Substitutions in a minibinder against a hemerythrin-like domain-containing protein

The target is a hemerythrin-like domain-containing protein from Alphaproteobacteria.

Target sequence: MTDLSTQLLDDLSLNEAGRPKAPPVPEATDIHRRQGRQLAAIHRHYLMEMAQIGAVLARIEAGDTPPEHLKRIVLSLDMAENFRAFGSLCGRECQVLKFHHDIEGADMFPRIEAAGGGKFRDIVAKLKAEHEVVHELIIRLGRAAEALAEDPRDANFVQAATTFRKLEEVVRSHFGYEETELAEAIGYYLGAI

Starting binder sequence: GAEEIRAEAERKLIPYFKEYKDKQWNLKQELEAAKKSPASTPEDIQEYYAQGWRIFMNFLFSFDAVDDELEAKLAALAAQ

Predicted complex (target, then binder):
Amino acid sequence: MTDLSTQLLDDLSLNEAGRPKAPPVPEATDIHRRQGRQLAAIHRHYLMEMAQIGAVLARIEAGDTPPEHLKRIVLSLDMAENFRAFGSLCGRECQVLKFHHDIEGADMFPRIEAAGGGKFRDIVAKLKAEHEVVHELIIRLGRAAEALAEDPRDANFVQAATTFRKLEEVVRSHFGYEETELAEAIGYYLGAI
Amino acid sequence: GAEEIRAEAERKLIPYFKEYKDKQWNLKQELEAAKKSPASTPEDIQEYYAQGWRIFMNFLFSFDAVDDELEAKLAALAAQ
Repeated sequence: MTDLSTQLLDDLSLNEAGRPKAPPVPEATDIHRRQGRQLAAIHRHYLMEMAQIGAVLARIEAGDTPPEHLKRIVLSLDMAENFRAFGSLCGRECQVLKFHHDIEGADMFPRIEAAGGGKFRDIVAKLKAEHEVVHELIIRLGRAAEALAEDPRDANFVQAATTFRKLEEVVRSHFGYEETELAEAIGYYLGAI
Repeated sequence: GAEEIRAEAERKLIPYFKEYKDKQWNLKQELEAAKKSPASTPEDIQEYYAQGWRIFMNFLFSFDAVDDELEAKLAALAAQ
């Protein structure tokens, strides 16, 4: 396994071009596909929560350039609170997201591999590798958010914001791949039980 | 229009998603405590992950009514 902790943030990537396709499940019915689509609904809500964190980020960034003296003073008085709110939102959401992936790796993926008779080995291996990239970004964001909460300086905010945006980009791509390729298999093999 | 109908369905799912996240968070805390207990077996630990998946599957049916309503509203809109 490559040690991702030594890679530059911009070099952390999912290698989307190398993504295998899931084999089809021709026996799956519309009921099975509907059940698999619930993964997308849960993923969509994770992304909506990340968008709310992004809105806090945008408010903080707007406060760094107030056009009026009084508004600048008021925004500056709130800035440490905004930094702490951003850090707090990132901390819990990152841990819930990580646990979601831990459940997939420890329960769902092994069950799909077994039920599919090995047909899904390549896509599960790819999804697990993508989880490693997501988990590294979660670790970096947690450290950046903690540093920002302890010392609310512009440099610490830029680091946390940049890491958050990379995480959101990576998570969005990862969720789309998993949903597209595994919804049918999840519904057929795991939802019918 | 259709965008407003989808937005309403998303709002109806928010309480279900919050409940799902809270259950997963509590389960995660229980798992972390179990990992520290000398009485826990590897099978005990694996059962926490299986329970996490069951929590997801149990909420699958909570989404069905919202999905059915969404599809019916979109179909009615398209018939106009």

All structures and binding outcomes here are computed predictions, not laboratory measurements.

The first mutant puts leucine in place of Tyr20, on the binder's first helix, and is predicted to leave the stability of the complex about unchanged. Both side chains rest against the target's Ile42, so a smaller aliphatic group seems sufficient for this hydrophobic contact. The starting sequence remains the working design.

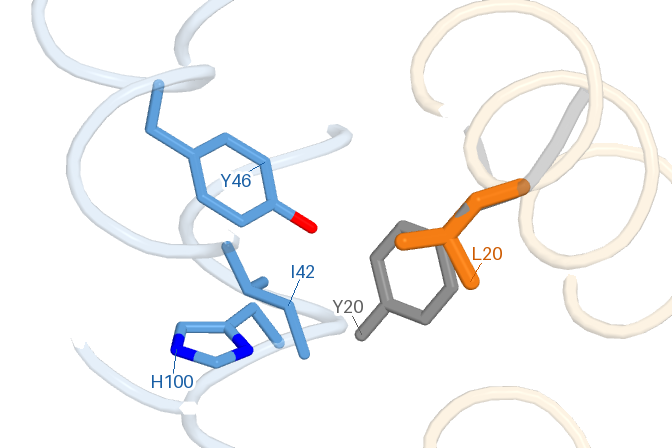
Leucine (orange) in place of the binder's Tyr20 (gray), with target residues Ile42, Tyr46 and His100 in blue. In every panel, a dashed line is a polar contact in that particular model; the text follows the consensus of the predictions, so the two can differ.

Carrying serine in place of Phe63, on the second helix, the binder is predicted to be weaker than the working design. The phenyl ring lies across the target's Gln38, Ala41 and Ile42, whereas the mutant cannot be placed reliably on the target. A small polar side chain probably leaves that patch uncovered, and Phe63 stays.

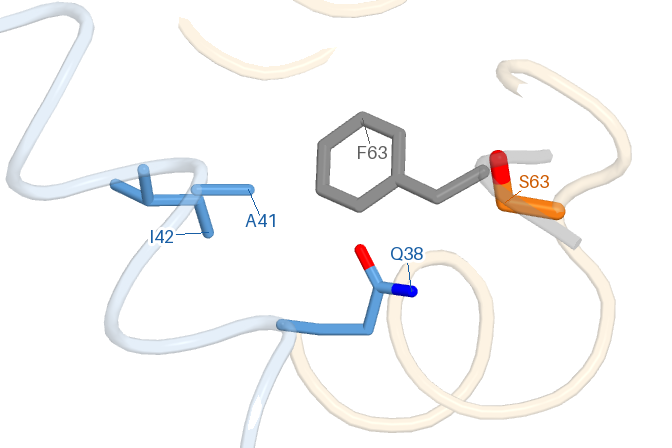
Serine in place of Phe63, overlaid on the working design's pose beside target residues Gln38, Ala41 and Ile42.

Glutamine in place of Leu27, on the first helix: predicted binding deteriorates sharply. The leucine sits against the target's Phe99, and with glutamine no dependable binding arrangement emerges. An amide that prefers water or hydrogen-bonding partners is likely a poor replacement for hydrocarbon beside this ring. The leucine is kept.

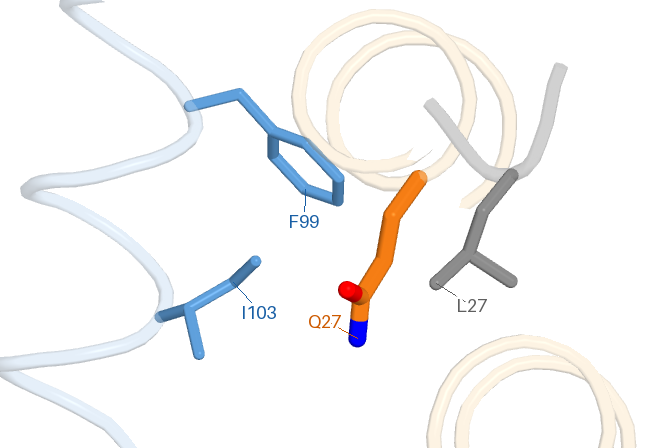
Glutamine in place of Leu27, overlaid on the working design's pose beside target residues Phe99 and Ile103.

With arginine in place of Tyr49, on the second helix, the binder is expected to grip the target about as tightly as the working design does. The tyrosine touches the target's Phe99, Asp102, Ile103 and Ala106, while arginine finds no lasting partner. The binder also loses the hydrogen bond from Gln46 to the target's Ala106 backbone and the contact of Phe63 with the target's Ala41. However, its Phe17, Trp53 and Phe56 gain contacts with the target's Ala41, Arg111 and Ile103, respectively, which may compensate. The substitution is not carried forward.

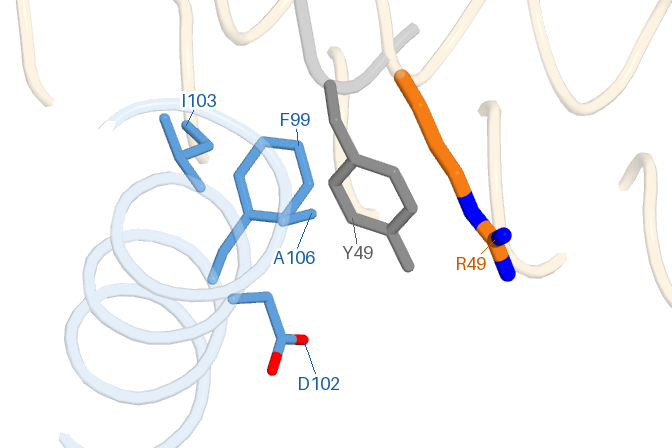
Arginine in place of Tyr49, with target residues Phe99, Asp102, Ile103 and Ala106.

Computationally, the mutant with tryptophan in place of Asp22, on the first helix, binds far less favorably than the working design. The aspartate forms a salt bridge with the target's Arg92, and the mutant's position on the target is uncertain. Losing the charge pair is a plausible cause, though the bulk of the indole may also interfere. Asp22 stays.

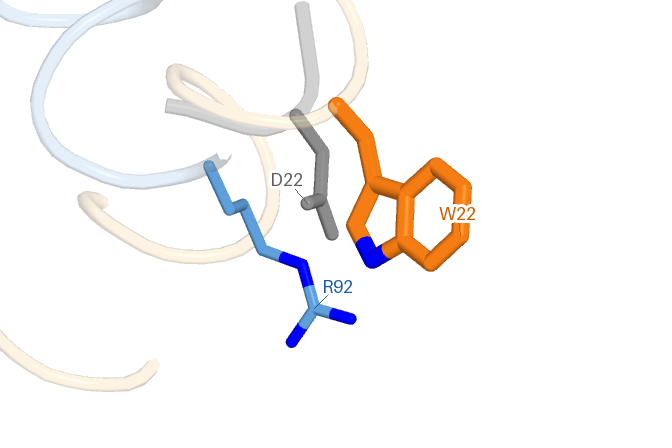
Tryptophan in place of Asp22, with the target's Arg92.

Tyrosine in place of the neighboring Lys21 appears highly detrimental to predicted binding. The lysine pairs with the target's Glu49 and Glu93, and the mutant yields no trustworthy complex. A neutral ring cannot balance these carboxylates, which suggests that the positive charge matters. The working design keeps its lysine.

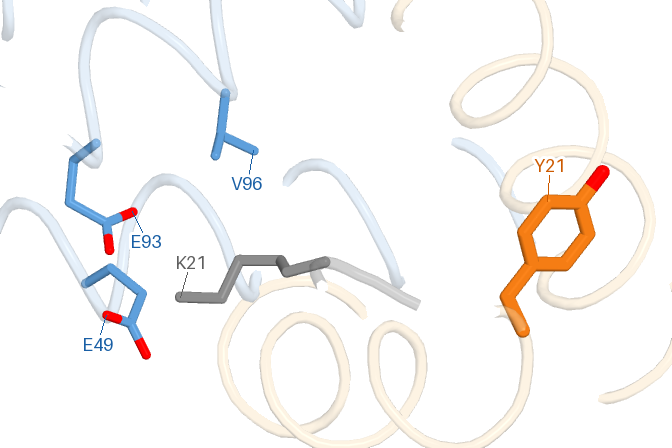
Tyrosine in place of Lys21, overlaid on the working design's pose beside target residues Glu49, Glu93 and Val96.

Isoleucine in place of Gln46, early in the second helix, greatly destabilizes the modelled complex. The glutamine hydrogen-bonds to the backbone of the target's Ala106, and where the mutant sits is unclear. An isoleucine side chain cannot make that bond, but the mutant with arginine at position 49 loses it at no evident cost, so the bond alone does not explain the drop. Gln46 is retained.

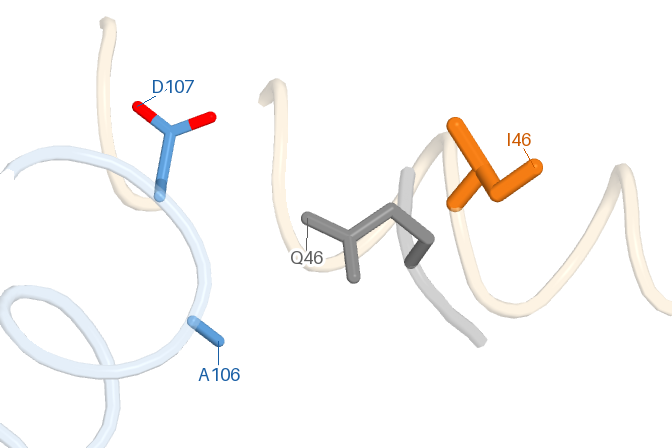
Isoleucine in place of Gln46, overlaid on the working design's pose beside target residues Ala106 and Asp107.

Carrying methionine in place of Phe17 and phenylalanine in place of Tyr49, the binder is expected to be weaker than the working design. Phe17, on the first helix, nestles against the target's Ile42, His45 and Tyr46, while Tyr49 lies along the target helix bearing Phe99 and Ile103. One substitution trades a flat ring for a flexible chain, and the other removes a hydroxyl. The new contacts cannot be read with confidence, and neither change is tested alone, so the loss cannot be assigned. Both are dropped.

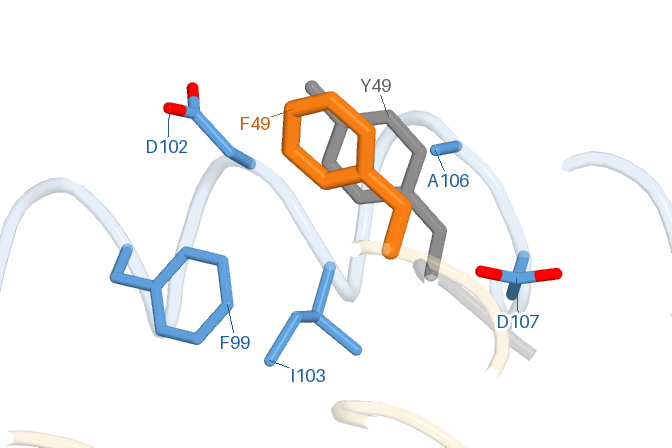
Phenylalanine in place of Tyr49, with target residues Phe99, Asp102, Ile103, Ala106 and Asp107.

Methionine in place of Phe17 together with leucine in place of Gln46: computed binding falls far below that of the working design. The pair removes the ring beside the target's His45 and Tyr46 and the amide beside its Ala106, and no convincing placement results. This agrees with the earlier losses involving these positions, although each substitution's share is unknown. Neither is kept.

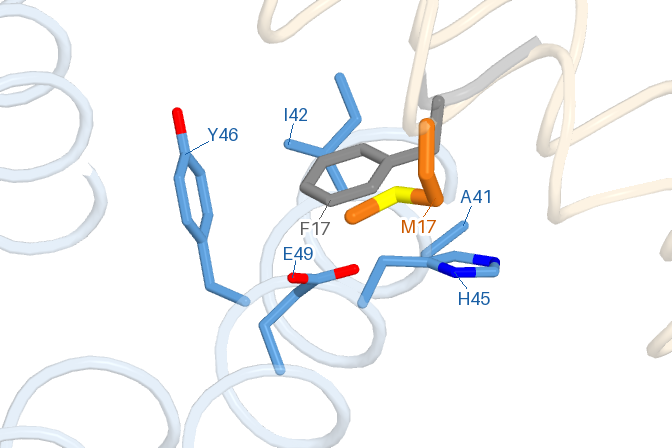
Methionine in place of Phe17, overlaid on the working design's pose beside target residues Ala41, Ile42, His45, Tyr46 and Glu49.

Once phenylalanine is put in place of Tyr20, the binder is predicted to hold the target about as firmly as before. The ring still meets the target's Ile42. Since leucine also serves, neither the hydroxyl nor aromaticity seems necessary in this background. The working design keeps Tyr20.

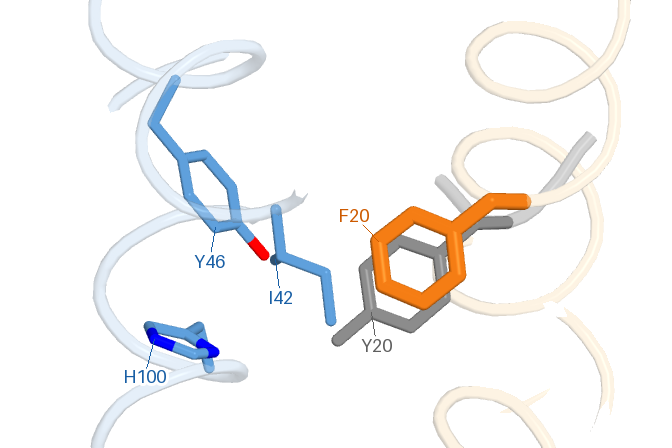
Phenylalanine in place of Tyr20, with target residues Ile42, Tyr46 and His100.

In the computed comparison, the mutant with leucine in place of Phe59, on the second helix, binds far more favorably than the working design. The phenylalanine has no consistent contact with the target, whereas leucine settles against the target's Ile42. The binder's Phe17 and Tyr20 give up their contacts with that residue, Tyr20 now meets the target's Tyr46, and the binder's Asp64 gains a salt bridge with the target's Arg34. The smaller, branched side chain may let the helices seat better against this surface. This mutant becomes the working design.

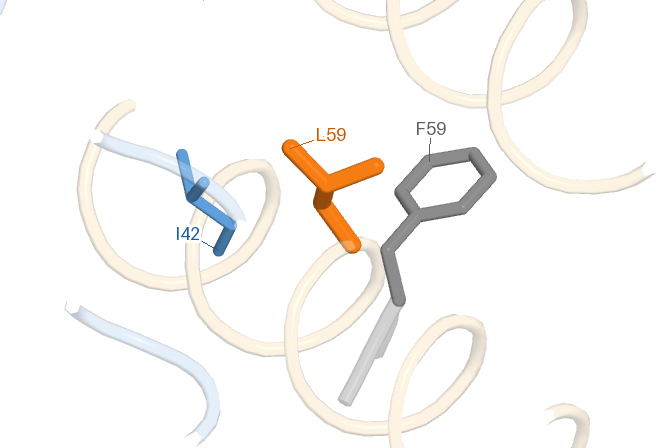
Leucine in place of Phe59, with the target's Ile42.

Tyrosine in place of Lys21, now alongside Leu59, appears severely detrimental to modelled binding. The tyrosine lies against the target's Tyr46, Glu93 and Val96 and hydrogen-bonds to Glu93, but the lysine's salt bridges to Glu49 and Glu93 are gone. Other contacts shift too, with the binder's Phe17 leaving the target's Glu49 and Tyr20 leaving the target's Tyr46. The large loss in both backgrounds suggests that packing and a hydrogen bond do not replace the charge here. Lys21 stays.

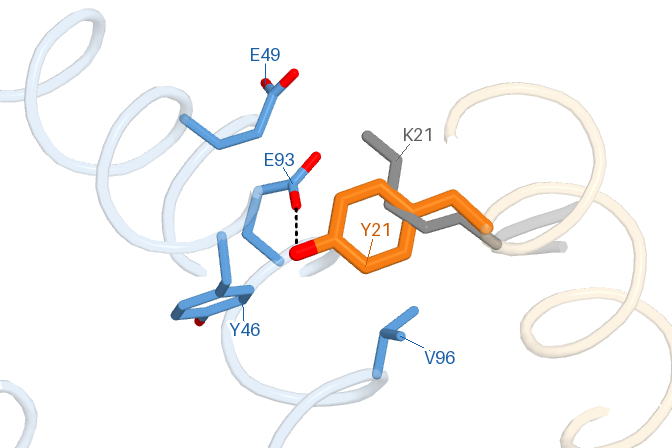
Tyrosine in place of Lys21, with target residues Tyr46, Glu49, Glu93 and Val96.

Glutamine in place of Asp67 with valine in place of Asp68, late in the second helix, is predicted to stabilize the complex. In the working design both aspartates form salt bridges with the target's Arg34, and their neutral replacements pack against it instead. The binder's Phe61 also reaches Gly191 in a target loop, and its Asp64 meets the target's Gln35. With Asp64 already paired to Arg34, further acids may be redundant and repel one another. Neither substitution can be credited alone, and both enter the working design.

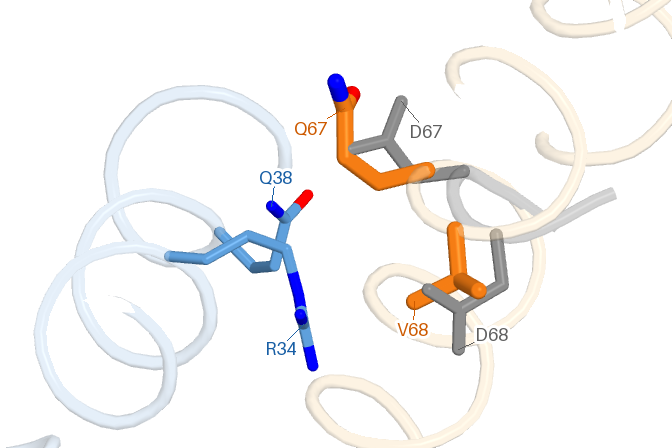
Glutamine in place of Asp67 and valine in place of Asp68, with target residues Arg34 and Gln38.

Carrying arginine in place of Leu13, on the first helix, the binder is predicted to be stronger than the working design. The leucine only grazes the target's Arg44 and His45. Arginine lies against His45 but also brings its positive charge near Arg44, which would ordinarily be unfavorable. Farther away, the binder's Leu60 and Gln67 gain contacts with the target's Ile42 and Gln38, respectively. The added packing may outweigh the repulsion, though the contacts do not settle this. Arg13 is carried forward.

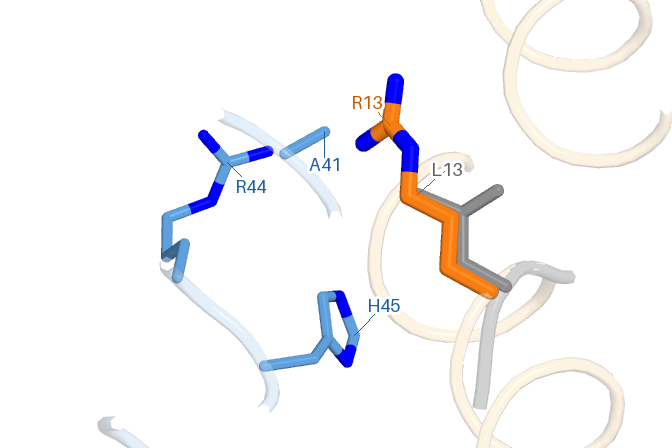
Arginine in place of Leu13, with target residues Ala41, Arg44 and His45.

Tyrosine in place of Gln24, on the first helix: predicted binding holds steady. Glutamine touches the target's Phe99, and the larger ring extends to His100 and Ile103 as well. Meanwhile the binder's Trp25 loses the target's Val96 and its Tyr49 loses the target's Phe99, so gains and losses may cancel. The working design retains Gln24.

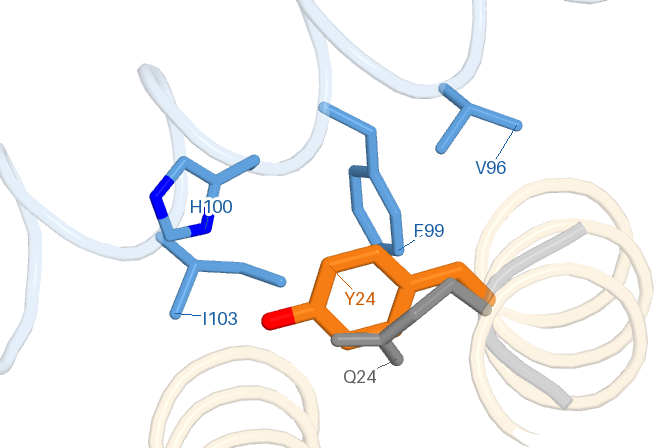
Tyrosine in place of Gln24, with target residues Val96, Phe99, His100 and Ile103.

With tyrosine in place of Val68, the binder is expected to grip about as tightly as the working design. Valine rests against the target's Arg34, which the tyrosine merely brushes, and the binder's Gln67 loses its contact with that arginine. Close packing here therefore seems to contribute little. Val68 stays.

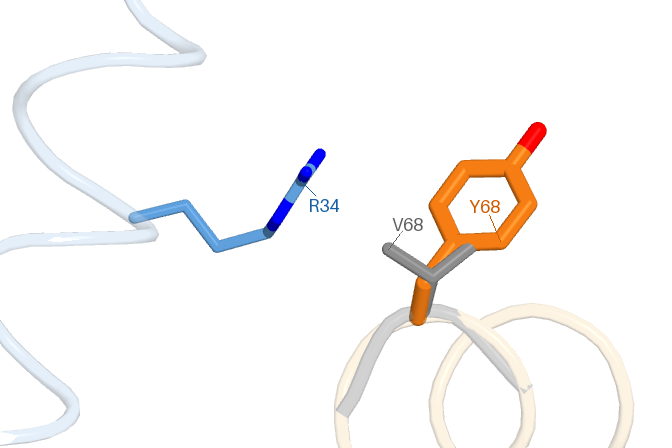
Tyrosine in place of Val68, with the target's Arg34.

The best design overall carries arginine in place of Leu13, leucine in place of Phe59, glutamine in place of Asp67 and valine in place of Asp68. It is predicted to bind far better than the starting design, and its interface is modelled with confidence.

Final binder sequence: GAEEIRAEAERKRIPYFKEYKDKQWNLKQELEAAKKSPASTPEDIQEYYAQGWRIFMNLLFSFDAVQVELEAKLAALAAQ

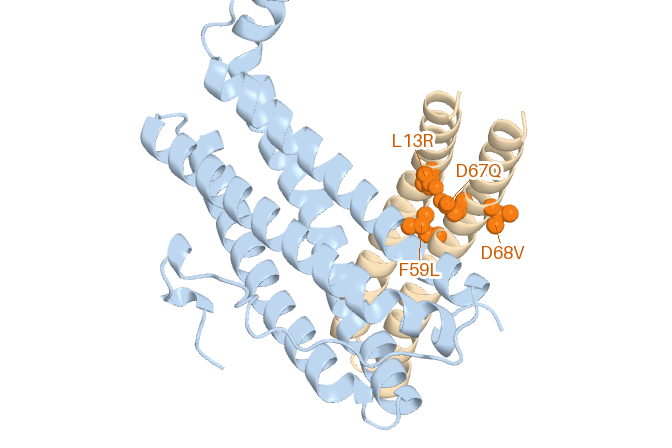
The final complex, with the target in pale blue, the binder in pale orange and the side chains that differ from the start as orange spheres.

The predictions favor a binder that covers the hydrophobic patches around the target's Ile42 and Phe99 with side chains that fit. Near Ile42, that means leucine rather than phenylalanine at binder position 59, the largest predicted gain, and a ring rather than a small polar group at 63. Phe17 is also worth keeping, though it is only changed in combination. Near the target's Phe99, position 27 favors nonpolar leucine over glutamine. The binder's Trp25, Trp53, Phe56 and Leu60 add further packing, but no mutant tests them.

Among polar positions, the predictions favor a positive charge at 21 facing the target's Glu49 and Glu93, an acid at 22 facing its Arg92, and glutamine at 46 beside its Ala106. They disfavor aromatic replacements for those charges and an aliphatic one for that glutamine. They prefer arginine to leucine at 13, and neutral residues at 67 and 68 taken together, with Asp64 left to pair with the target's Arg34. Positions 20, 24, 49 and 68 tolerate the single substitutions tried without benefiting, so a larger side chain or a wider local contact is not enough to improve predicted binding.